Minibinder mutants against a bacterial SCP2 domain-containing protein

The target is a bacterial SCP2 domain-containing protein: MSADQVAAVLARLPELVNRREPLVRRGRFFSGEFLVEADGVPVHVKVHEGRIETVEKGPFRMRAWRFAIRAEADAWLRFWEPVPAPGYHDVIAMGRLGVARLEGDLQPLMANLRYIKEVLASPRGTVGAR

Starting binder: FGPPTPEDVRYEARGIEVAREILRSQGYEPPEEIEAKAFRNLEGRPVVGVYPHEDIYISVELNEDSLAVRKATFLLTDEGREIIIYDENQ

This is the structural model for those sequences.
């Protein structure tokens, strides 16, 4: 999987997330911006009260974000498998395995972890179906 | 953060110990196994994030050397209700 393919998957987050009212409700206390990076190519995700407002592929010159999740594109492919292998089932597990690096202000990530996990996992079952 | 360092394991063990006490104080029975993750906050201090249940988040900020609790909060994530259990600056 390439970094451009990862960015294309992430570009679908508004449609995959915002139609799911229970998921939006889970994130209603979170508003903020974070990066998802594959093979050095960042994607900026902006959230407002649990809705995905924008998703934009970098590079960026001066873009604000609170936390970043960085991995190889192939790690994101494994993460999006319908039944991921142990260690690839969520971003915390990927961090412990050493295949992802989490950086920045991790307090909002941890406080909203279930929401962020579900957002990032929302493409499962749709990657490779097309 | 990445794979846990030996210091992370030490912080996580202390954070879990504190989280069990907090859970009981809030009327919850601590589960047998508790997941925790140590990280550094923006001030560089160790914080242990603890998820004993899917809707409960406990944050424990520690003194790096003594492991004394500097701050601890209990968050019902689905309700957005945060309780400050302890704050050394109160």
């Amino acid at each position: 999987m390439s970094a451009d393919q990862v960015a294309a998957v992430l570009a679908r987050l508004p449609e995959l997330v915002n139609r799911r009212e229970p998921l939006v409700r889970r994130g209603r206390f979170f508003s903020g911006e974070f990066l998802v990076e594959a093979d050095g190519v960042p994607v900026h995700v902006k959230v407002h009260e649990g809705r995905i407002e924008t998703v934009e592929k970098g590079p960026f010159r001066m873009r604000a974000w609170r936390f970043a999740i960085r991995a190889e594109a192939d790690a994101w492919l494994r993460f999006w498998e319908p039944v991921p292998a142990p260690g690839y089932h969520d971003v915390i597990a990927m961090g412990r395995l050493g295949v992802a690096r989490l950086e920045g202000d991790l307090q909002p990530l941890m406080a909203n972890l279930r929401y962020i996990k579900e957002v990032l996992a929302s493409p499962r079952g749709t990657v490779g179906a097309r | 953060f990445g794979p846990p360092t030996p210091e992370d394991v030490r912080y996580e063990a202390r954070g879990i110990e504190v989280a069990r006490e907090i859970l009981r104080s809030q009327g919850y029975e601590p589960p047998e196994e508790i997941e925790a993750k140590a990280f550094r906050n923006l001030e560089g201090r160790p914080v242990v994030g603890v998820y004993p249940h899917e809707d409960i988040y406990i944050s424990v900020e520690l003194n790096e050397d003594s492991l004394a609790v500097r701050k601890a909060t209990f968050l019902l994530t689905d309700e957005g209700r945060e309780i400050i259990i302890y704050d050394e600056n109160q």

All structures and outcomes here are computed rather than measured, with each effect judged by comparing predicted interfaces.

The binder swap Y51G is predicted to destabilize the complex severely. From its loop, Y51 rests against target M110 and L113 and hydrogen bonds to the M110 backbone, whereas glycine holds no lasting contact. Salt bridges appear elsewhere, but apparently cannot make up for leaving this hydrophobic patch uncovered.

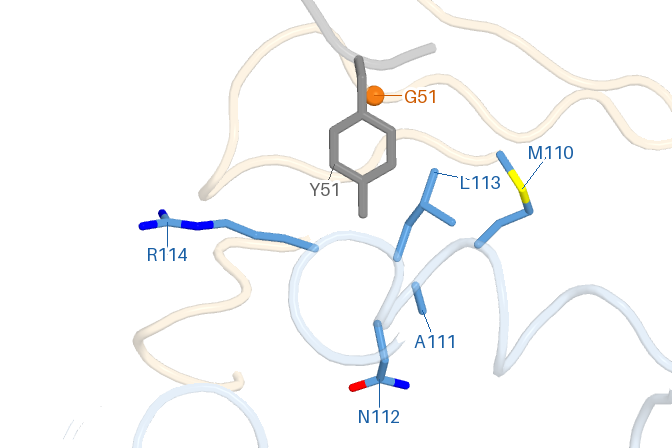
Y51G near target M110 and L113, with the old side chain in gray, the new residue in orange and target residues in blue. Each close-up shows one of several predicted models, with close polar atoms joined by dashes; the description keeps to bonds found in a majority of the models.

F39S ranks far lower than the parent sequence, which is still the starting binder. F39, on the binder's first strand, lies against target L106, Q107 and M110. With serine the binder cannot be placed reliably, probably because a small polar group is a poor substitute for a ring on this largely nonpolar surface.

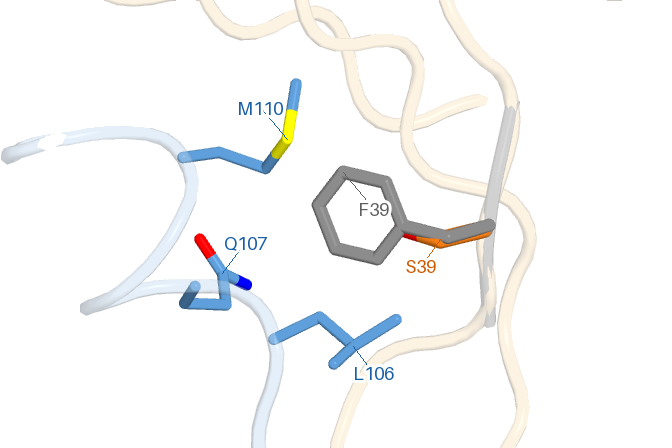
F39S overlaid on the parent's pose, beside target L106, Q107 and M110.

F39Q gives a large predicted loss. Glutamine reaches further than serine, yet the binding mode is again uncertain, suggesting that length alone does not satisfy target L106 and M110.

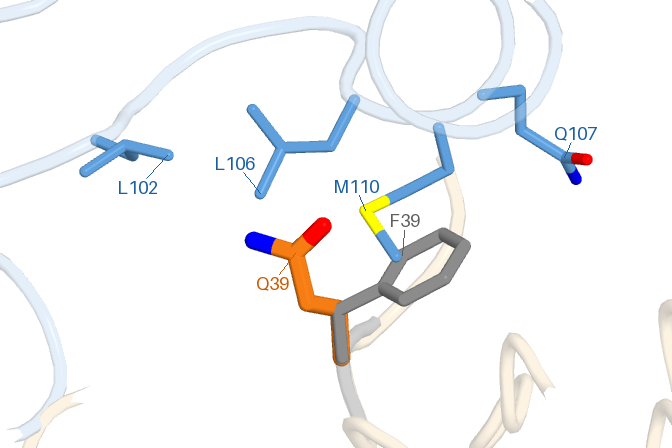
F39Q superimposed on the parent's pose, with target L102, L106, Q107 and M110.

F39M+Y51W is predicted to be highly damaging. Both original rings touch target M110, and although their replacements are hydrophobic, no dependable arrangement emerges. Shape may matter as well as hydrophobicity, but the effects of the two swaps cannot be separated.

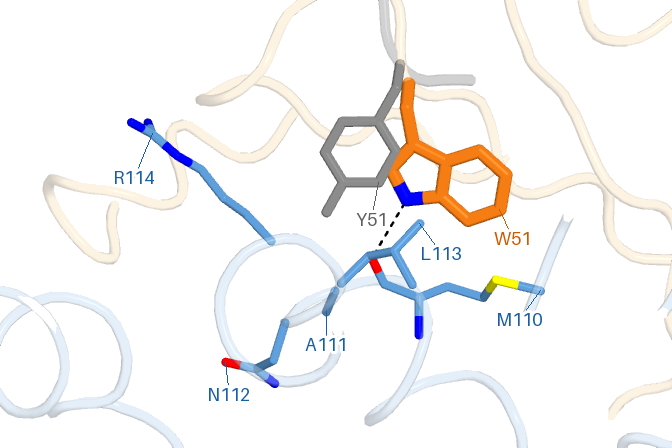
Y51W beside target M110, L113 and R114.

T77W leaves the ranking about level. Binder loop residue T77 only grazes target F29 and A111, while tryptophan leans on both, reaches N112 and makes a backbone hydrogen bond to R28. Meanwhile binder F1 shifts and loses its hydrogen bond to target L102, so gains and losses may cancel. The swap is not kept.

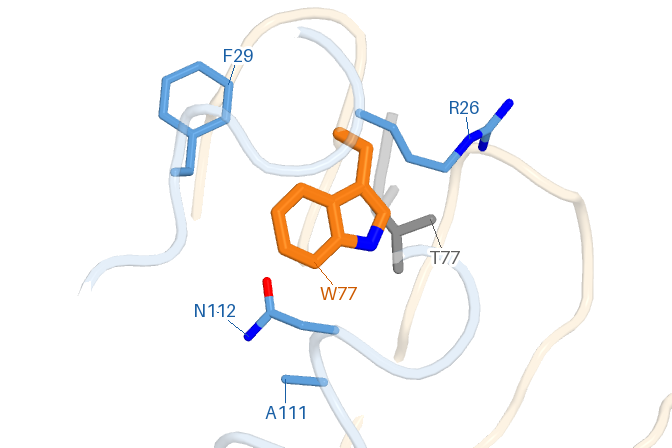
T77W among target R26, F29, A111 and N112.

P3I+N63D is predicted to be tolerated, with no real gain. In the binder's N-terminal loop, I3 keeps proline's contact with target G98 and adds a main-chain hydrogen bond with G95. Binder loop position 63 has no consistent partner on the target before or after. The parent sequence stays as it is.

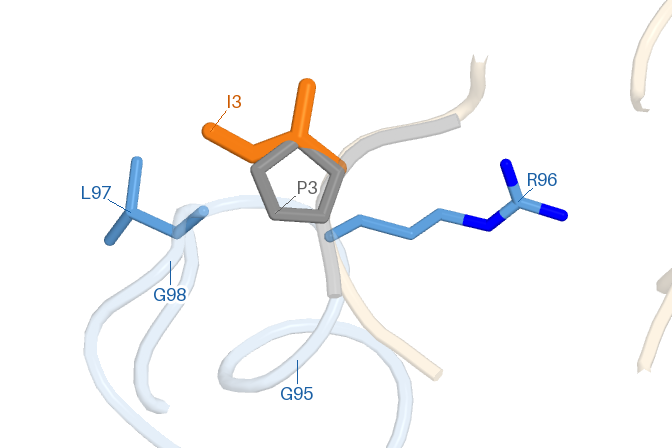
P3I next to target G95, R96, L97 and G98.

The mutant F1Y+F39K ranks far lower. In the parent, binder F1 nestles against target I92, L102 and L106 and pairs with the L102 backbone, but the mutant has no trustworthy placement. A charge at hydrophobic position 39 is a plausible cause, given the single swaps there, though F1Y may contribute.

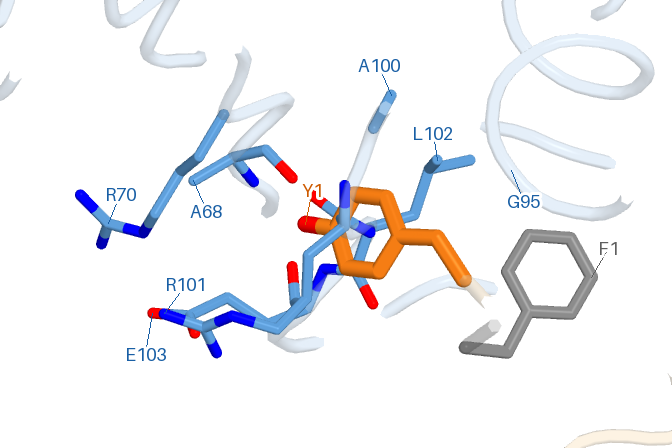
F1Y overlaid on the parent's pose, near target G95, R101 and L102.

Y51F+E54D is predicted to stabilize the complex greatly. In this binder loop, F51 stays against target L113 but gives up tyrosine's hydrogen bond and packing with M110. The shorter D54 keeps both the contact and the salt bridge with target R114, and binder F1 adds contacts with target G95, R96 and M110. Set beside Y51G, this suggests that the ring at 51 matters more than its hydroxyl. The local contacts do not explain so large a gain, and neither swap can be credited alone. This mutant becomes the parent sequence.

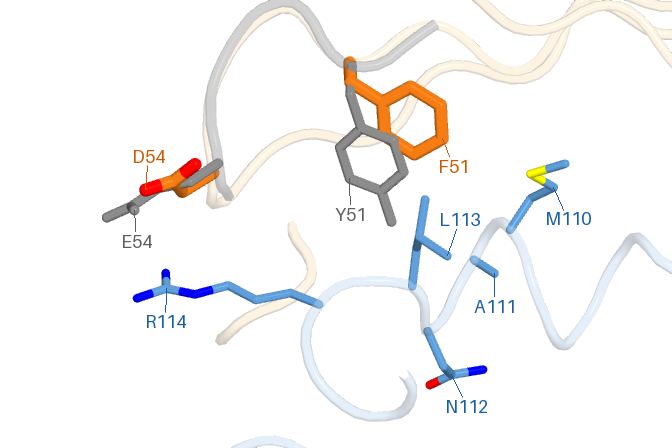
Y51F+E54D alongside target M110, L113 and R114.

G2Q+F39W brings a steep predicted loss against the new parent. Binder loop residue G2 only brushes target G95 and R96, and after the swaps the binder's position is unresolved. Tryptophan may be too bulky for the F39 site, or the loop may need glycine's flexibility.

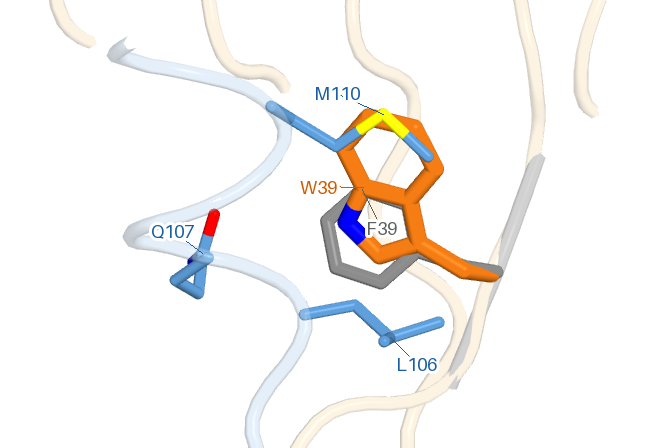
F39W placed on the parent's pose, with target L106, Q107 and M110.

A38Y ranks lower. A38, on the binder's first strand, makes marginal contact with target R96, and tyrosine finds no stable partner. Binder F1 loses its hold on target M110 and the L102 backbone, and binder P3 leaves target G98, so the harm seems to be indirect.

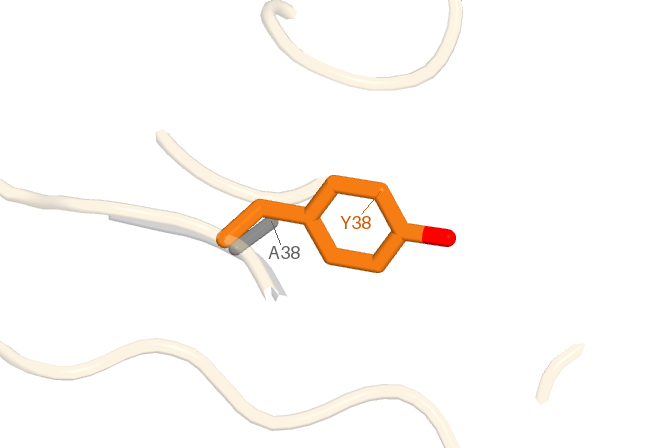
A38Y, with no target residue near enough to be drawn.

L42S is predicted to be very damaging. The binder's loop leucine lies against target D105, a contact that serine does not maintain, and binder F1 also parts from target I92 and R96. Although its partner is charged, leucine's bulk appears to help seat the binder.

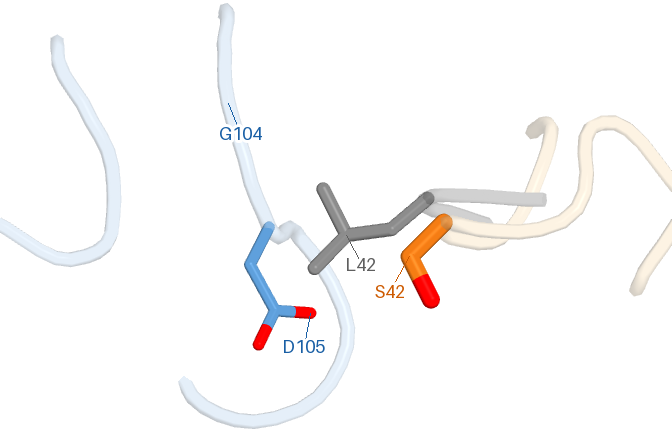
L42S near target G104 and D105.

With F39P, the complex is predicted to be strongly destabilized, and no reliable binding mode remains. Proline removes the ring that covers target L106, Q107 and M110, and its lack of a backbone NH may also disturb the binder's strand.

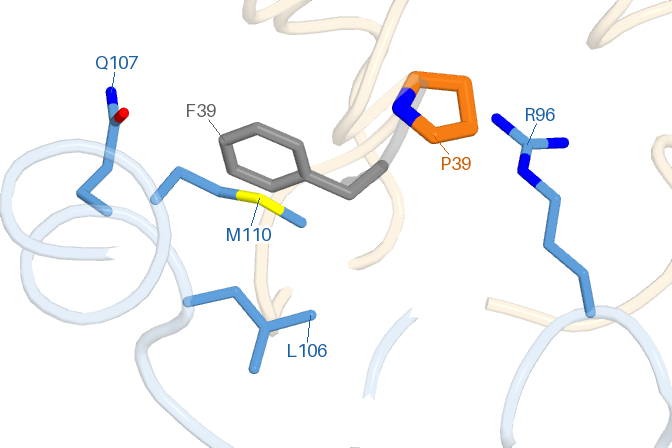
F39P superimposed on the parent's pose, beside target R96, L106, Q107 and M110.

P4L is predicted to be advantageous. Proline and leucine both touch target R96 from the binder's N-terminal loop, so the differences lie elsewhere. Binder G2 gains a backbone hydrogen bond to R96, binder K37 no longer sits near that arginine's like charge, and binder Y57 and S59 form hydrogen bonds to target Q107. A less rigid loop may let the interface settle better. The swap joins Y51F+E54D in the parent sequence.

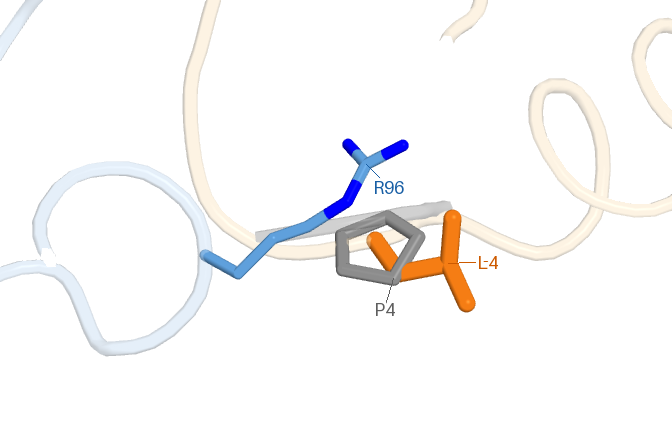
P4L beside target R96.

Y57F ranks about the same as this parent. On the binder's third strand, the ring still covers target M110 and A111 while the hydrogen bond to Q107 disappears, implying that the hydroxyl adds little. The parent keeps tyrosine.

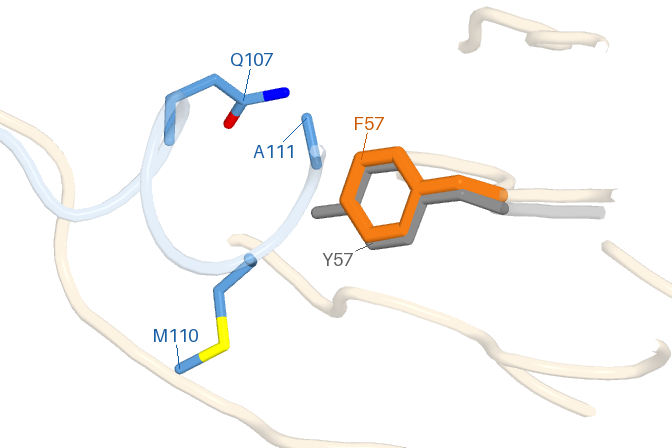
Y57F with target Q107, M110 and A111.

F51I+S59K produces a large predicted loss. In the current parent, binder F51 contacts target M110 and L113, and S59 on the third strand hydrogen bonds to target Q107. The mutant cannot be positioned with confidence. Branched isoleucine may fit poorly in place of a flat ring, lysine may crowd Q107, or both.

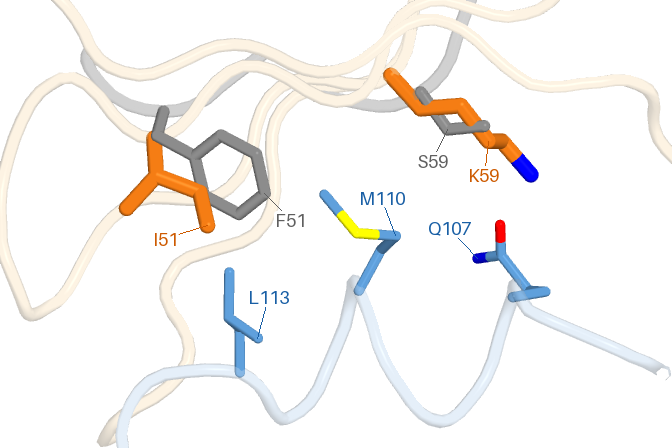
F51I+S59K near target Q107, M110 and L113.

F1D+P3Y is predicted to destabilize the complex. Binder F1 touches target I92, R96, L102 and M110 and pairs with the L102 backbone, whereas D1 merely skims R101 and L102. Binder Y3 loses proline's contact with target G98, and the hydrogen bonds gained with P4L vanish. Putting a charge in a mostly hydrophobic site is a likely cause, though P3Y may share the blame.

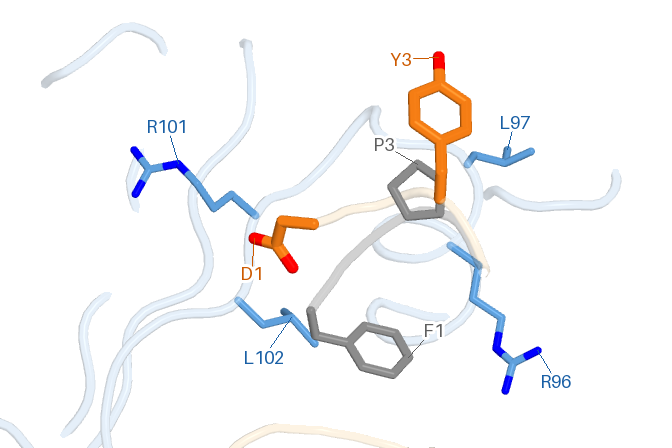
F1D+P3Y near target R96, L97, R101 and L102, with the parent binder overlaid on the mutant's pose.

The best design overall is P4L+Y51F+E54D, which ranks far higher than the starting binder and has a confidently predicted interface: FGPLTPEDVRYEARGIEVAREILRSQGYEPPEEIEAKAFRNLEGRPVVGVFPHDDIYISVELNEDSLAVRKATFLLTDEGREIIIYDENQ

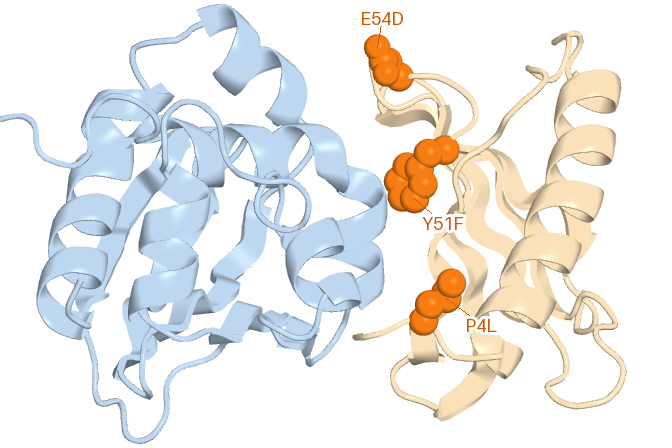
The whole final complex, with the target in pale blue, the binder in pale orange and the side chains changed by P4L+Y51F+E54D as orange spheres.

The predictions favor a binder that covers the target's helical surface at L106, Q107, M110, A111 and L113 with aromatic rings. Phenylalanine is preferred at binder position 39, where every mutant carrying a replacement ranks far lower. Rings also suit binder positions 51 and 57, and neither appears to need a hydroxyl. Around this core, the favored design has F1 against target I92 and L102, L42 against target D105, and leucine rather than proline at position 4, beside target R96. Its acidic residues meet the target's arginines: D54 and D55 at R114, E12 at R96, and D78 at R25 and R28, although no mutant tests these charges.

The predictions disfavor small or polar replacements at binder positions 39 and 42, proline at 39, glycine at 51 and a bulky ring at 38. Charges at 1, 39 and 59 also look unfavorable, but appear only in paired swaps. Extra contacts at binder positions 3 and 77 bring no predicted gain, so preserving the hydrophobic core seems to matter more than extending its edges.